# Side-chain substitutions in a minibinder against a bacterial ACT domain-containing protein

The target was a bacterial ACT domain-containing protein.

Target sequence: MPIHKQLSVFLANRPGLLARVCSVLSESNVNVLALSVHDTVDTAVVRLVLDDPMKGLLLLEREDFHVTEQEVVVLGVDNRPGILARIAQHLGRADINIEYAYCTAGKNQTSGCIVLKTGEPERALECLREFEFG

Starting binder sequence: SRYAENARLKKIKELPSDDPNERRWMALYEFYDEEEGRDLTVFIVATLKNGKLSVSDPVFLTPDVPNPERYFTREDLLELAREALAAQ

Structure prediction before any mutation:
């Protein structure tokens, strides 16, 4: 449920490489649940939350992509006013640093997901279990 | 099993691990399935942690493999992992 493996794929900053990553995954029926791209000087870091992260890792390593794994917290969130503020307030009060976060929106208006990277994922999860998400 | 005895190692690669007491490898095998009439391609992940070798369930890359548990016993998978590690 909430603690998942995220993959980070390090690509040269050249057109077409992200498309190749996505094609490798889709050809083997691995679905991308969330994606974020962080661009640096020479490299793009593509962050992927997959429905099958082990298969995704193995596929990408077979293709000789440079891949690392991180634990992230993945939260289903209701699209209600104040839910993101409450999440941020809880983590802030617990002194839990968020290294980065990204989110998706579901097709319906009432749901989405947030991906949180922190050095303390179990603490973050325990901190956030004190209130309901929906 | 006959599938394990005839499986051909195509690639072995060490995988990253965040646990300093753990090392992991992927081993890519190919084997012919007479019933399906085709080669099947499968990953096995071998993990060495605190001196103990363990092995994942097989991860099939070939699509639409019915009843994938039928090809390898747990002992087959361990032997394939040992052979792959010895080959590198």
């Amino acid at each position: 449920m909430p603690i998942h493996k995220q993959l980070s794929v390090f690509l040269a900053n050249r057109p077409g490489l992200l498309a190749r990553v996505c094609s490798v995954l889709s050809e083997s029926n691995v679905n991308v649940l969330a994606l974020s791209v962080h661009d640096t000087v020479d490299t793009a870091v593509v962050r992927l939350v997959l429905d099958d992260p082990m298969k995704g890792l193995l596929l990408l390593e077979r293709e000789d992509f440079h891949v690392t794994e991180q634990e992230v917290v993945v939260l289903g969130v209701d699209n209600r006013p104040g839910i993101l503020a409450r999440i941020a307030q809880h983590l802030g009060r617990a002194d839990i640093n968020i290294e980065y976060a990204y989110c998706t929106a579901g097709k319906n208006q009432t749901s989405g997901c947030i991906v949180l990277k922190t050095g303390e994922p179990e603490r973050a999860l325990e901190c956030l279990r004190e209130f309901e998400f929906g | 099993s006959r599938y394990a005895e005839n499986a051909r190692l195509k690639k072995i690669k060490e995988l990253p691990s965040d646990d300093p007491n753990e090392r992991r490898w992927m081993a890519l095998y190919e084997f012919y399935d007479e019933e399906e009439g085709r080669d099947l391609t499968v990953f096995i992940v071998a993990t060495l942690k605190n001196g103990k070798l363990s092995v994942s369930d097989p991860v099939f890359l070939t699509p639409d493999v019915p009843n994938p548990e039928r090809y390898f016993t747990r002992e087959d998978l361990l032997e394939l992992a040992r052979e792959a590690l010895a080959a590198q």

All structures and effects described here came from computational prediction, and none was measured.

## 1. Lys13His/Phe60Tyr

The binder carrying Lys13His/Phe60Tyr was predicted to bind far worse than the starting design. On the binder's first strand, Lys13 had formed salt bridges with target Glu61 and Asp64, while also resting against Glu61 and hydrogen bonding to its backbone. Phe60, in a binder loop, had only grazed target Lys55. The variant could not be placed reliably on the target. Histidine is shorter than lysine and mostly uncharged, so lost salt bridges were a plausible cause, although neither substitution was tested alone.

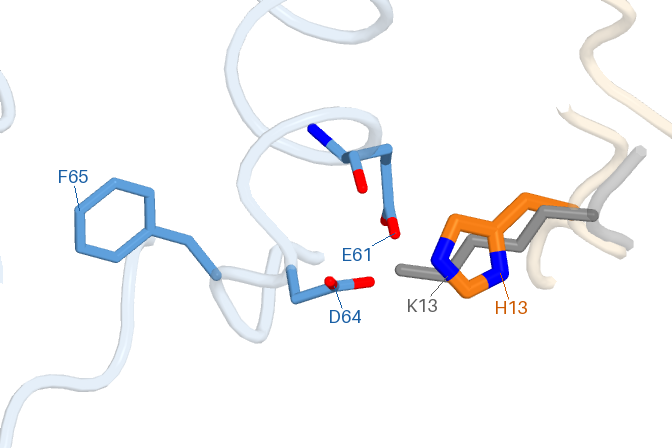
Lys13His overlaid on the earlier complex, with the old side chain in gray, the new one in orange and target Glu61, Asp64 and Phe65 in blue. These views use one predicted model apiece and draw its polar contacts as dashes; the text counts only contacts that most of the models share.

## 2. Lys11His

Lys11His left predicted binding about the same, and the starting sequence remained the working design. Lys11, also on the binder's first strand, had made a hydrogen bond to the backbone of target Arg62 and a salt bridge with target Asp64. Histidine merely brushed Arg62. Those polar contacts were apparently dispensable in this setting.

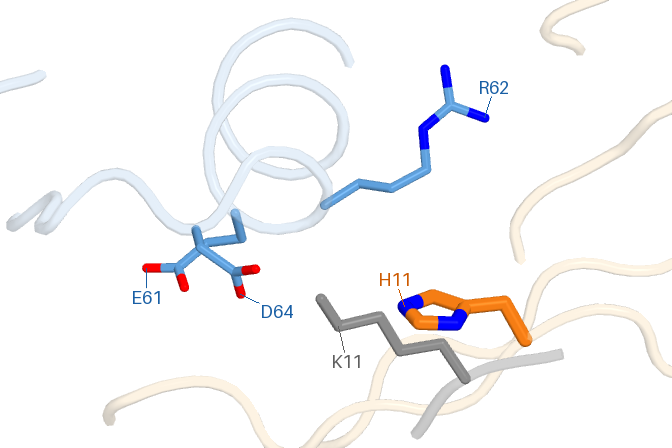
Lys11His beside target Glu61, Arg62 and Asp64.

## 3. Met26Ile

The predicted effect of Met26Ile was strongly negative. From the binder's second strand, Met26 had lain against Leu58, Glu61 and Arg62 on a target helix, but with isoleucine no dependable binding arrangement emerged. Both side chains are hydrophobic, which pointed to shape as the likely cause. Methionine is slender and flexible, whereas isoleucine is shorter and branches next to the backbone.

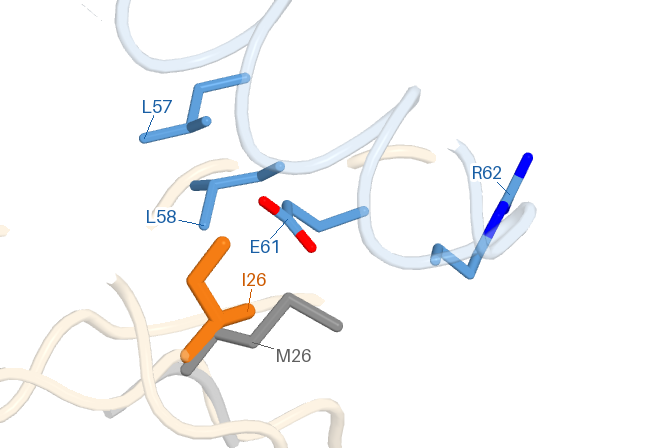
Met26Ile overlaid on the earlier complex, with target Leu57, Leu58, Glu61 and Arg62.

## 4. Phe43Ile/Leu61Tyr

Predicted binding fell sharply with Phe43Ile/Leu61Tyr. Phe43, on the binder's third strand, had covered target Leu58, Leu59 and Arg62, and binder Leu61 had met Leu59 from a loop. The variant's position on the target was uncertain. Shrinking one side chain while enlarging the other may have spoiled the fit to this largely nonpolar patch, but either substitution could have been responsible.

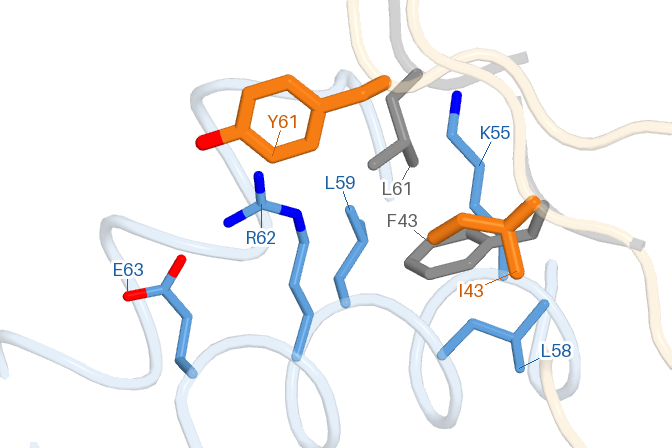
Phe43Ile/Leu61Tyr with target Lys55, Leu58, Leu59, Arg62 and Glu63.

## 5. Leu28Ile/Asp57Glu

Leu28Ile/Asp57Glu had a positive predicted effect, and this variant became the working design. On the binder's second strand, Leu28 had leaned on target Arg62, and isoleucine did the same. Binder loop position 57 had no lasting contact with the target as either aspartate or glutamate. The contacts therefore did not explain the gain, and neither of these conservative substitutions could be credited alone.

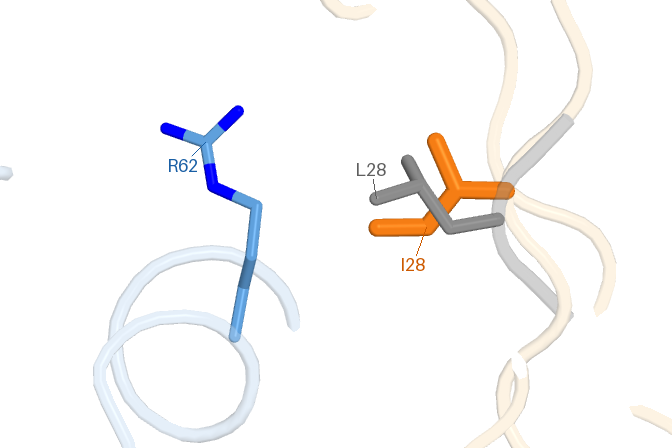
Leu28Ile next to target Arg62.

## 6. Ile12Ala

With Ile12Ala, the binder was predicted to bind much worse than the new working design, so isoleucine stayed. Neither side chain at this first-strand position made steady contact with the target, leaving the loss without a direct explanation. Neighboring side chains on a strand point in opposite directions, so residue 12 may have acted through the binder's own packing.

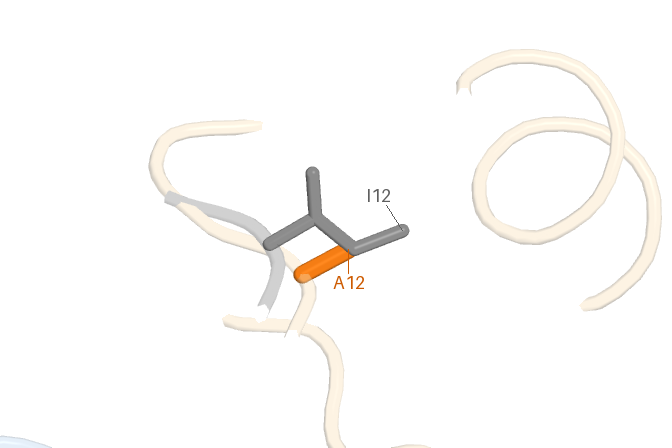
Ile12Ala, with no target residue near enough to be drawn.

## 7. Leu15Lys/Arg24Lys

The pair Leu15Lys/Arg24Lys had a large negative predicted effect. Leu15, in a binder loop, had rested against target Glu61, and Arg24, on the binder's second strand, had formed a salt bridge with target Glu69. No trustworthy complex was obtained for the variant. Lysine kept the charge at position 24 but lacked arginine's broad hydrogen-bonding group, and at position 15 it put a charge in place of a nonpolar side chain. Either change might have hurt.

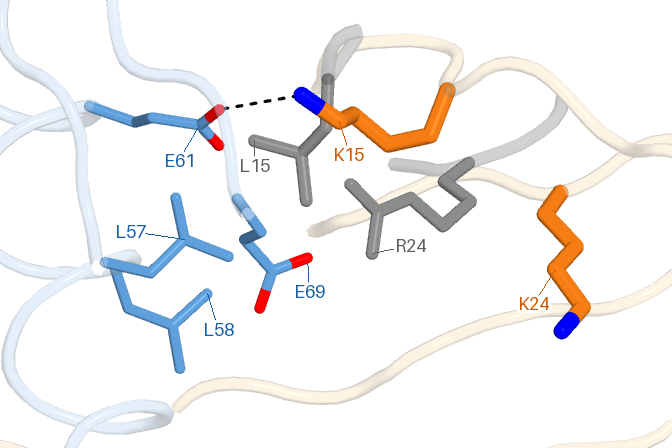
Leu15Lys/Arg24Lys with target Leu57, Leu58, Glu61 and Glu69.

## 8. Lys11Asn

Lys11Asn made predicted binding far worse. In the working design, binder Lys11 had donated a hydrogen bond to the backbone of target Arg62, whereas the asparagine variant had no well-defined placement. Asparagine may have been too short to reach. Yet histidine had given up the same bond at little cost in the starting design, so side-chain shape or the changed surrounding sequence probably mattered as well.

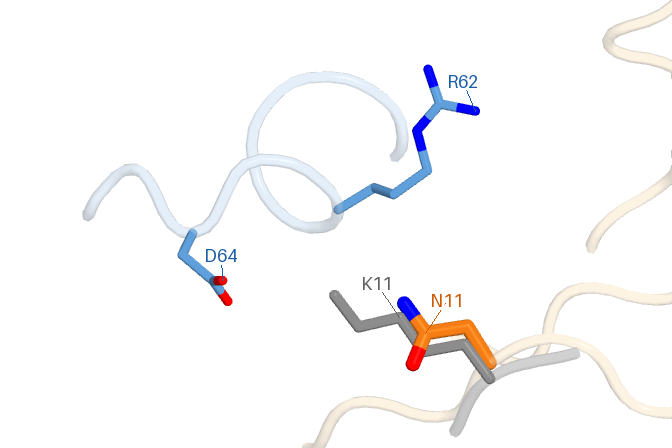
Lys11Asn overlaid on the earlier complex, near target Arg62 and Asp64.

## 9. Pro16His/Phe43Leu

The Pro16His/Phe43Leu variant was predicted to bind much worse. Binder Pro16 had made only glancing contact with target Glu61 and Val67, while binder Phe43 had sat against target Leu58, Leu59 and Arg62. The new complex was too uncertain for its contacts to be read. Removing proline could have loosened its loop, or leucine could have fitted the helix poorly, and this variant could not distinguish the two.

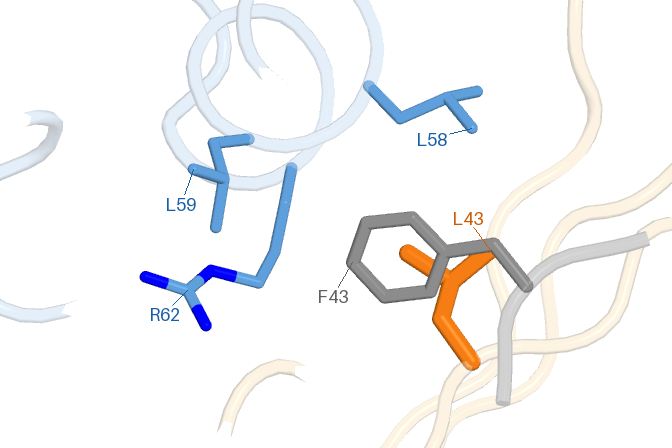
Phe43Leu with target Leu58, Leu59 and Arg62.

## 10. Leu15Tyr/Phe43Met

For Leu15Tyr/Phe43Met, the predicted effect was strongly negative. Binder Leu15 had touched target Glu61, and binder Phe43 had covered the patch around target Leu58, but the variant found no convincing position. Tyrosine brought a bulky ring into the loop, and methionine replaced a rigid ring with a flexible chain. Position 43 had again changed alongside another residue, so its own role remained unresolved.

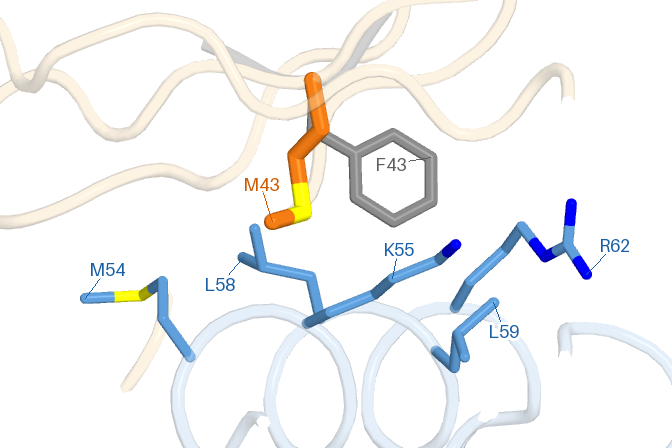
Phe43Met overlaid on the earlier complex, with target Met54, Lys55, Leu58, Leu59 and Arg62.

## 11. Lys13Asn/Arg24Lys

Lys13Asn/Arg24Lys caused a large drop in predicted binding. Binder Lys13 had paired with target Glu61 and Asp64, and binder Arg24 with target Glu69. How the variant would sit on the target was unclear. Asparagine cannot form salt bridges, and lysine may not have reproduced arginine's geometry, so weaker pairing with these acidic residues was a reasonable inference.

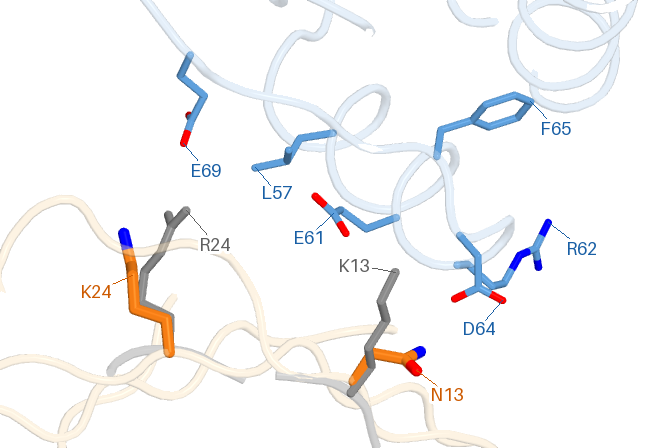
Lys13Asn/Arg24Lys overlaid on the earlier complex, with target residues including Glu61, Asp64 and Glu69.

## 12. Phe43Gly/Glu57Asp

Phe43Gly/Glu57Asp was predicted to bind better and became the working design, retaining Ile28 and restoring the original Asp57. Binder residue 57 still made no steady target contact. Where phenylalanine had covered target Leu58, Leu59 and Arg62, glycine scarcely reached Leu58, and the binder shifted on the target.

Binder Lys11 gained a salt bridge with target Glu61 and a hydrogen bond to its backbone. Binder Lys13 lost its own bond to that backbone and its salt bridge with target Asp64, while binder Leu15 moved from target Glu61 to target Leu57. Removing the side chain at position 43 may have allowed a seating that isoleucine, leucine and methionine did not, although all were tested with a second substitution.

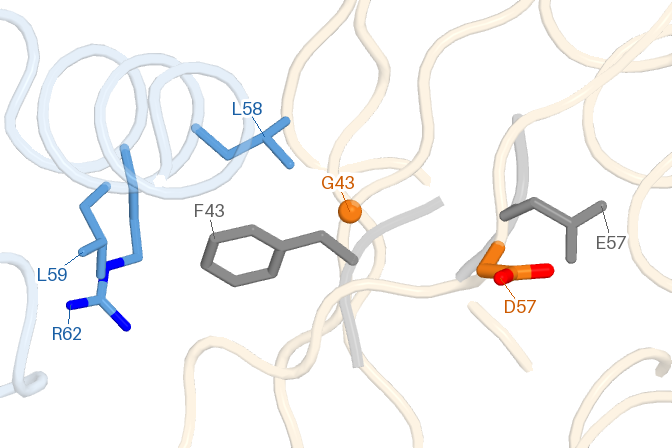
Phe43Gly/Glu57Asp with target Leu58, Leu59 and Arg62.

## 13. Ile12Ala

Ile12Ala, now made in the design containing Gly43, had a positive predicted effect and was carried forward. As before, neither isoleucine nor alanine kept contact with the target, so the contacts offered no explanation. The same substitution had been strongly unfavorable in variant 6, when the binder differed only at positions 43 and 57. Its effect thus depended on context, perhaps because the shifted binder placed different demands on its first strand.

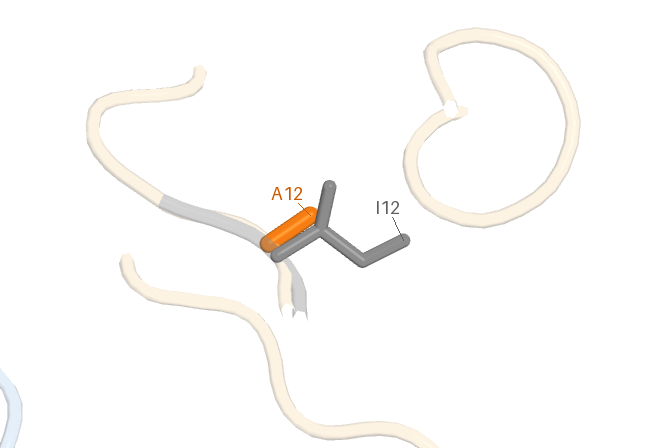
Ile12Ala, with no target residue within drawing distance.

## 14. Lys13Ile/Leu15Val

Against the updated working design, Lys13Ile/Leu15Val was predicted to bind far worse. Isoleucine at binder position 13 still lay against target Glu61 but could not replace lysine's salt bridge to it. Valine at position 15 preserved the contact with target Leu57 and added one with target Glu69. Losing a charge pair and setting nonpolar groups beside acidic ones probably accounted for the cost, though the share of each substitution was unknown.

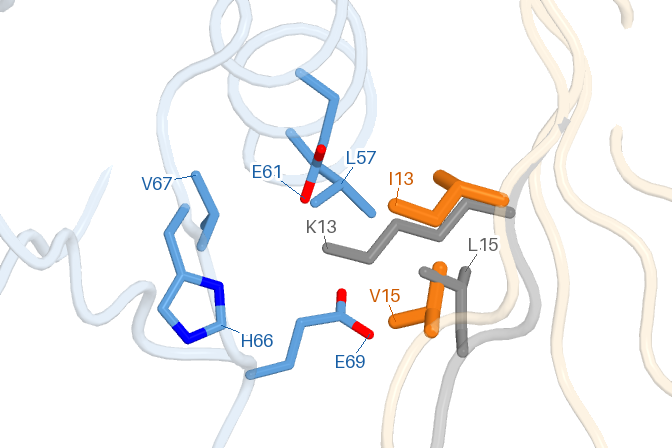
Lys13Ile/Leu15Val with target Leu57, Glu61, His66, Val67 and Glu69.

## 15. Val45Leu

The predicted effect of Val45Leu was roughly neutral, and it was not adopted. Val45, on the binder's third strand, had touched target Leu58 in the starting design but by now rested on target Met54. The longer leucine reached both, while binder Leu15 lost its contact with target Leu57. The gain and the loss may have offset each other.

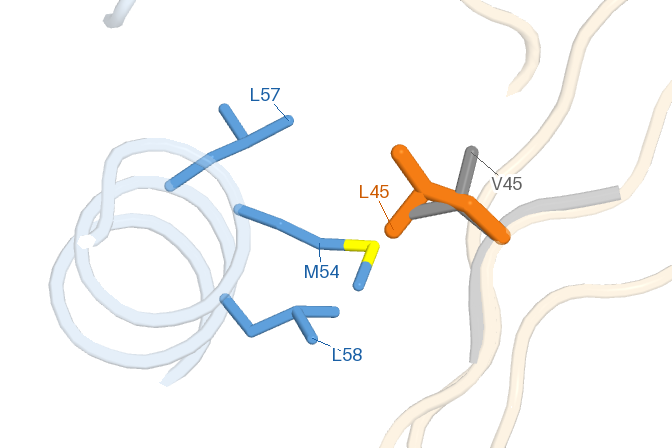
Val45Leu beside target Met54, Leu57 and Leu58.

## 16. Met26Tyr/Ile28Trp

Predicted binding was much worse with Met26Tyr/Ile28Trp. Tyrosine kept methionine's contacts with target Leu58 and Glu61 and added a hydrogen bond to Glu61, and tryptophan met target Arg62 as isoleucine had. However, binder Lys11 and Lys13 both stopped nestling against Glu61. The large rings on the second strand may have crowded the lysines away, at a cost that the new hydrogen bond did not repay.

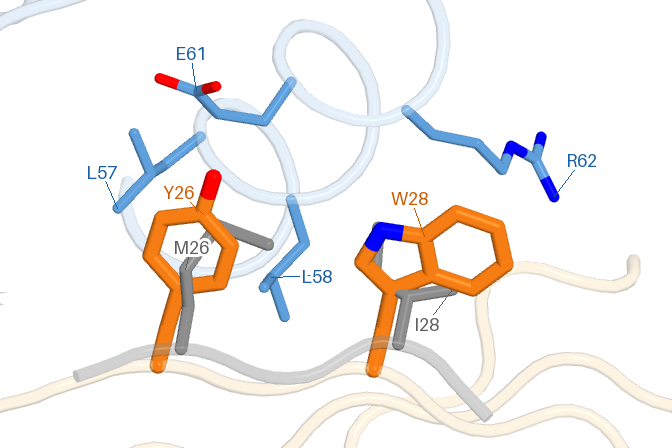
Met26Tyr/Ile28Trp with target Leu57, Leu58, Glu61 and Arg62.

## 17. Arg24His/Met26Lys

Arg24His/Met26Lys had a strongly negative predicted effect. Binder Arg24 had paired with target Glu69, despite lying near the like charge of target Lys5, and binder Met26 had fitted against target Leu58 and Glu61. The variant gave no reliable bound structure. Any relief of repulsion from Lys5 was probably outweighed by losing the salt bridge, placing a charge against nonpolar Leu58, or both.

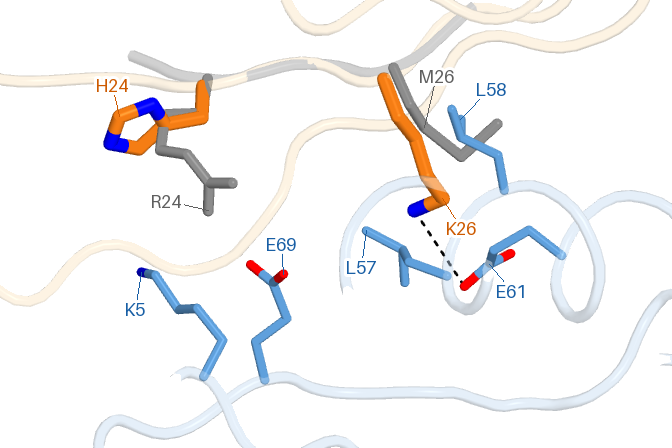
Arg24His/Met26Lys with target Lys5, Leu57, Leu58, Glu61 and Glu69.

## 18. Val59Phe

Val59Phe made little difference to predicted binding, so the working design kept valine. At this binder loop position, both side chains lay against target Met54, Lys55 and Leu58. Elsewhere, binder Leu61 gained a backbone hydrogen bond to target Ser28, while binder Ser56 lost contact with target Met54. The loop seemed able to accommodate a larger hydrophobic group by trading contacts.

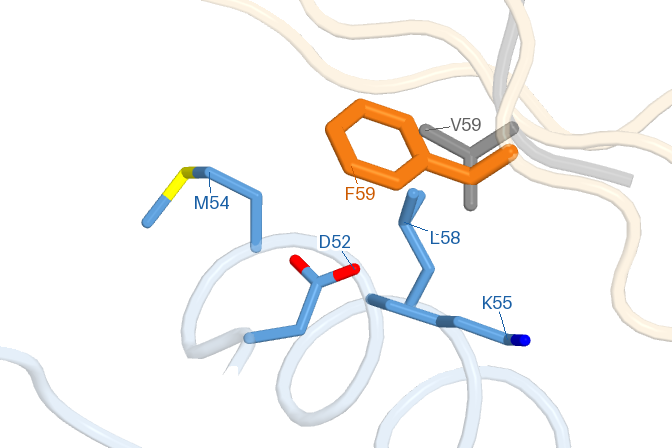
Val59Phe with target Asp52, Met54, Lys55 and Leu58.

## The best design and what the predictions favored

Variant 13 was the best of the series, differing from the start by Ile12Ala/Leu28Ile/Phe43Gly. It was predicted to bind far better than the starting design, and its interface was modelled with confidence.

Final binder sequence: SRYAENARLKKAKELPSDDPNERRWMAIYEFYDEEEGRDLTVGIVATLKNGKLSVSDPVFLTPDVPNPERYFTREDLLELAREALAAQ

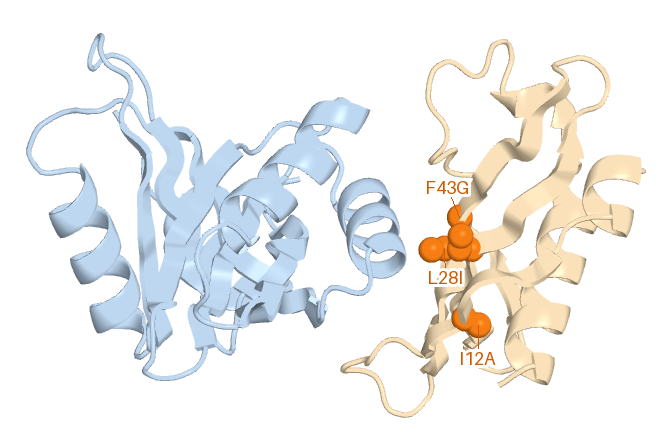
The whole final complex, with the target in pale blue, the binder in pale orange and the side chains that differ from the start as orange spheres.

The predictions favored a binder that covered the target helix from Met54 to Arg62 with medium-sized, mostly nonpolar side chains. Binder Met26 lay on target Leu58 and Glu61, and every variant replacing it fared far worse. Around it, binder Leu15 met target Leu57, binder Ile28 met target Arg62, and binder Val45, Ser56, Val59 and Leu61 covered much of the remaining helix face. Larger hydrophobic residues were tolerated at positions 45 and 59 without benefit.

They also favored long, positively charged side chains facing the target's acidic residues: binder Lys11 toward Glu61 and Asp64, binder Lys13 toward Glu61, and binder Arg24 toward Glu69. Histidine was tolerated at position 11 in the starting design. Glycine at binder position 43 was favored alongside Asp57, and alanine at position 12 helped only once that pair was present.

The predictions argued directly against isoleucine at binder position 26 and asparagine at 11. With less certainty, because the substitutions came in pairs, they argued against removing the charge at 13, replacing Leu15 or Arg24, putting a charge at 26, or placing large aromatic rings at both 26 and 28.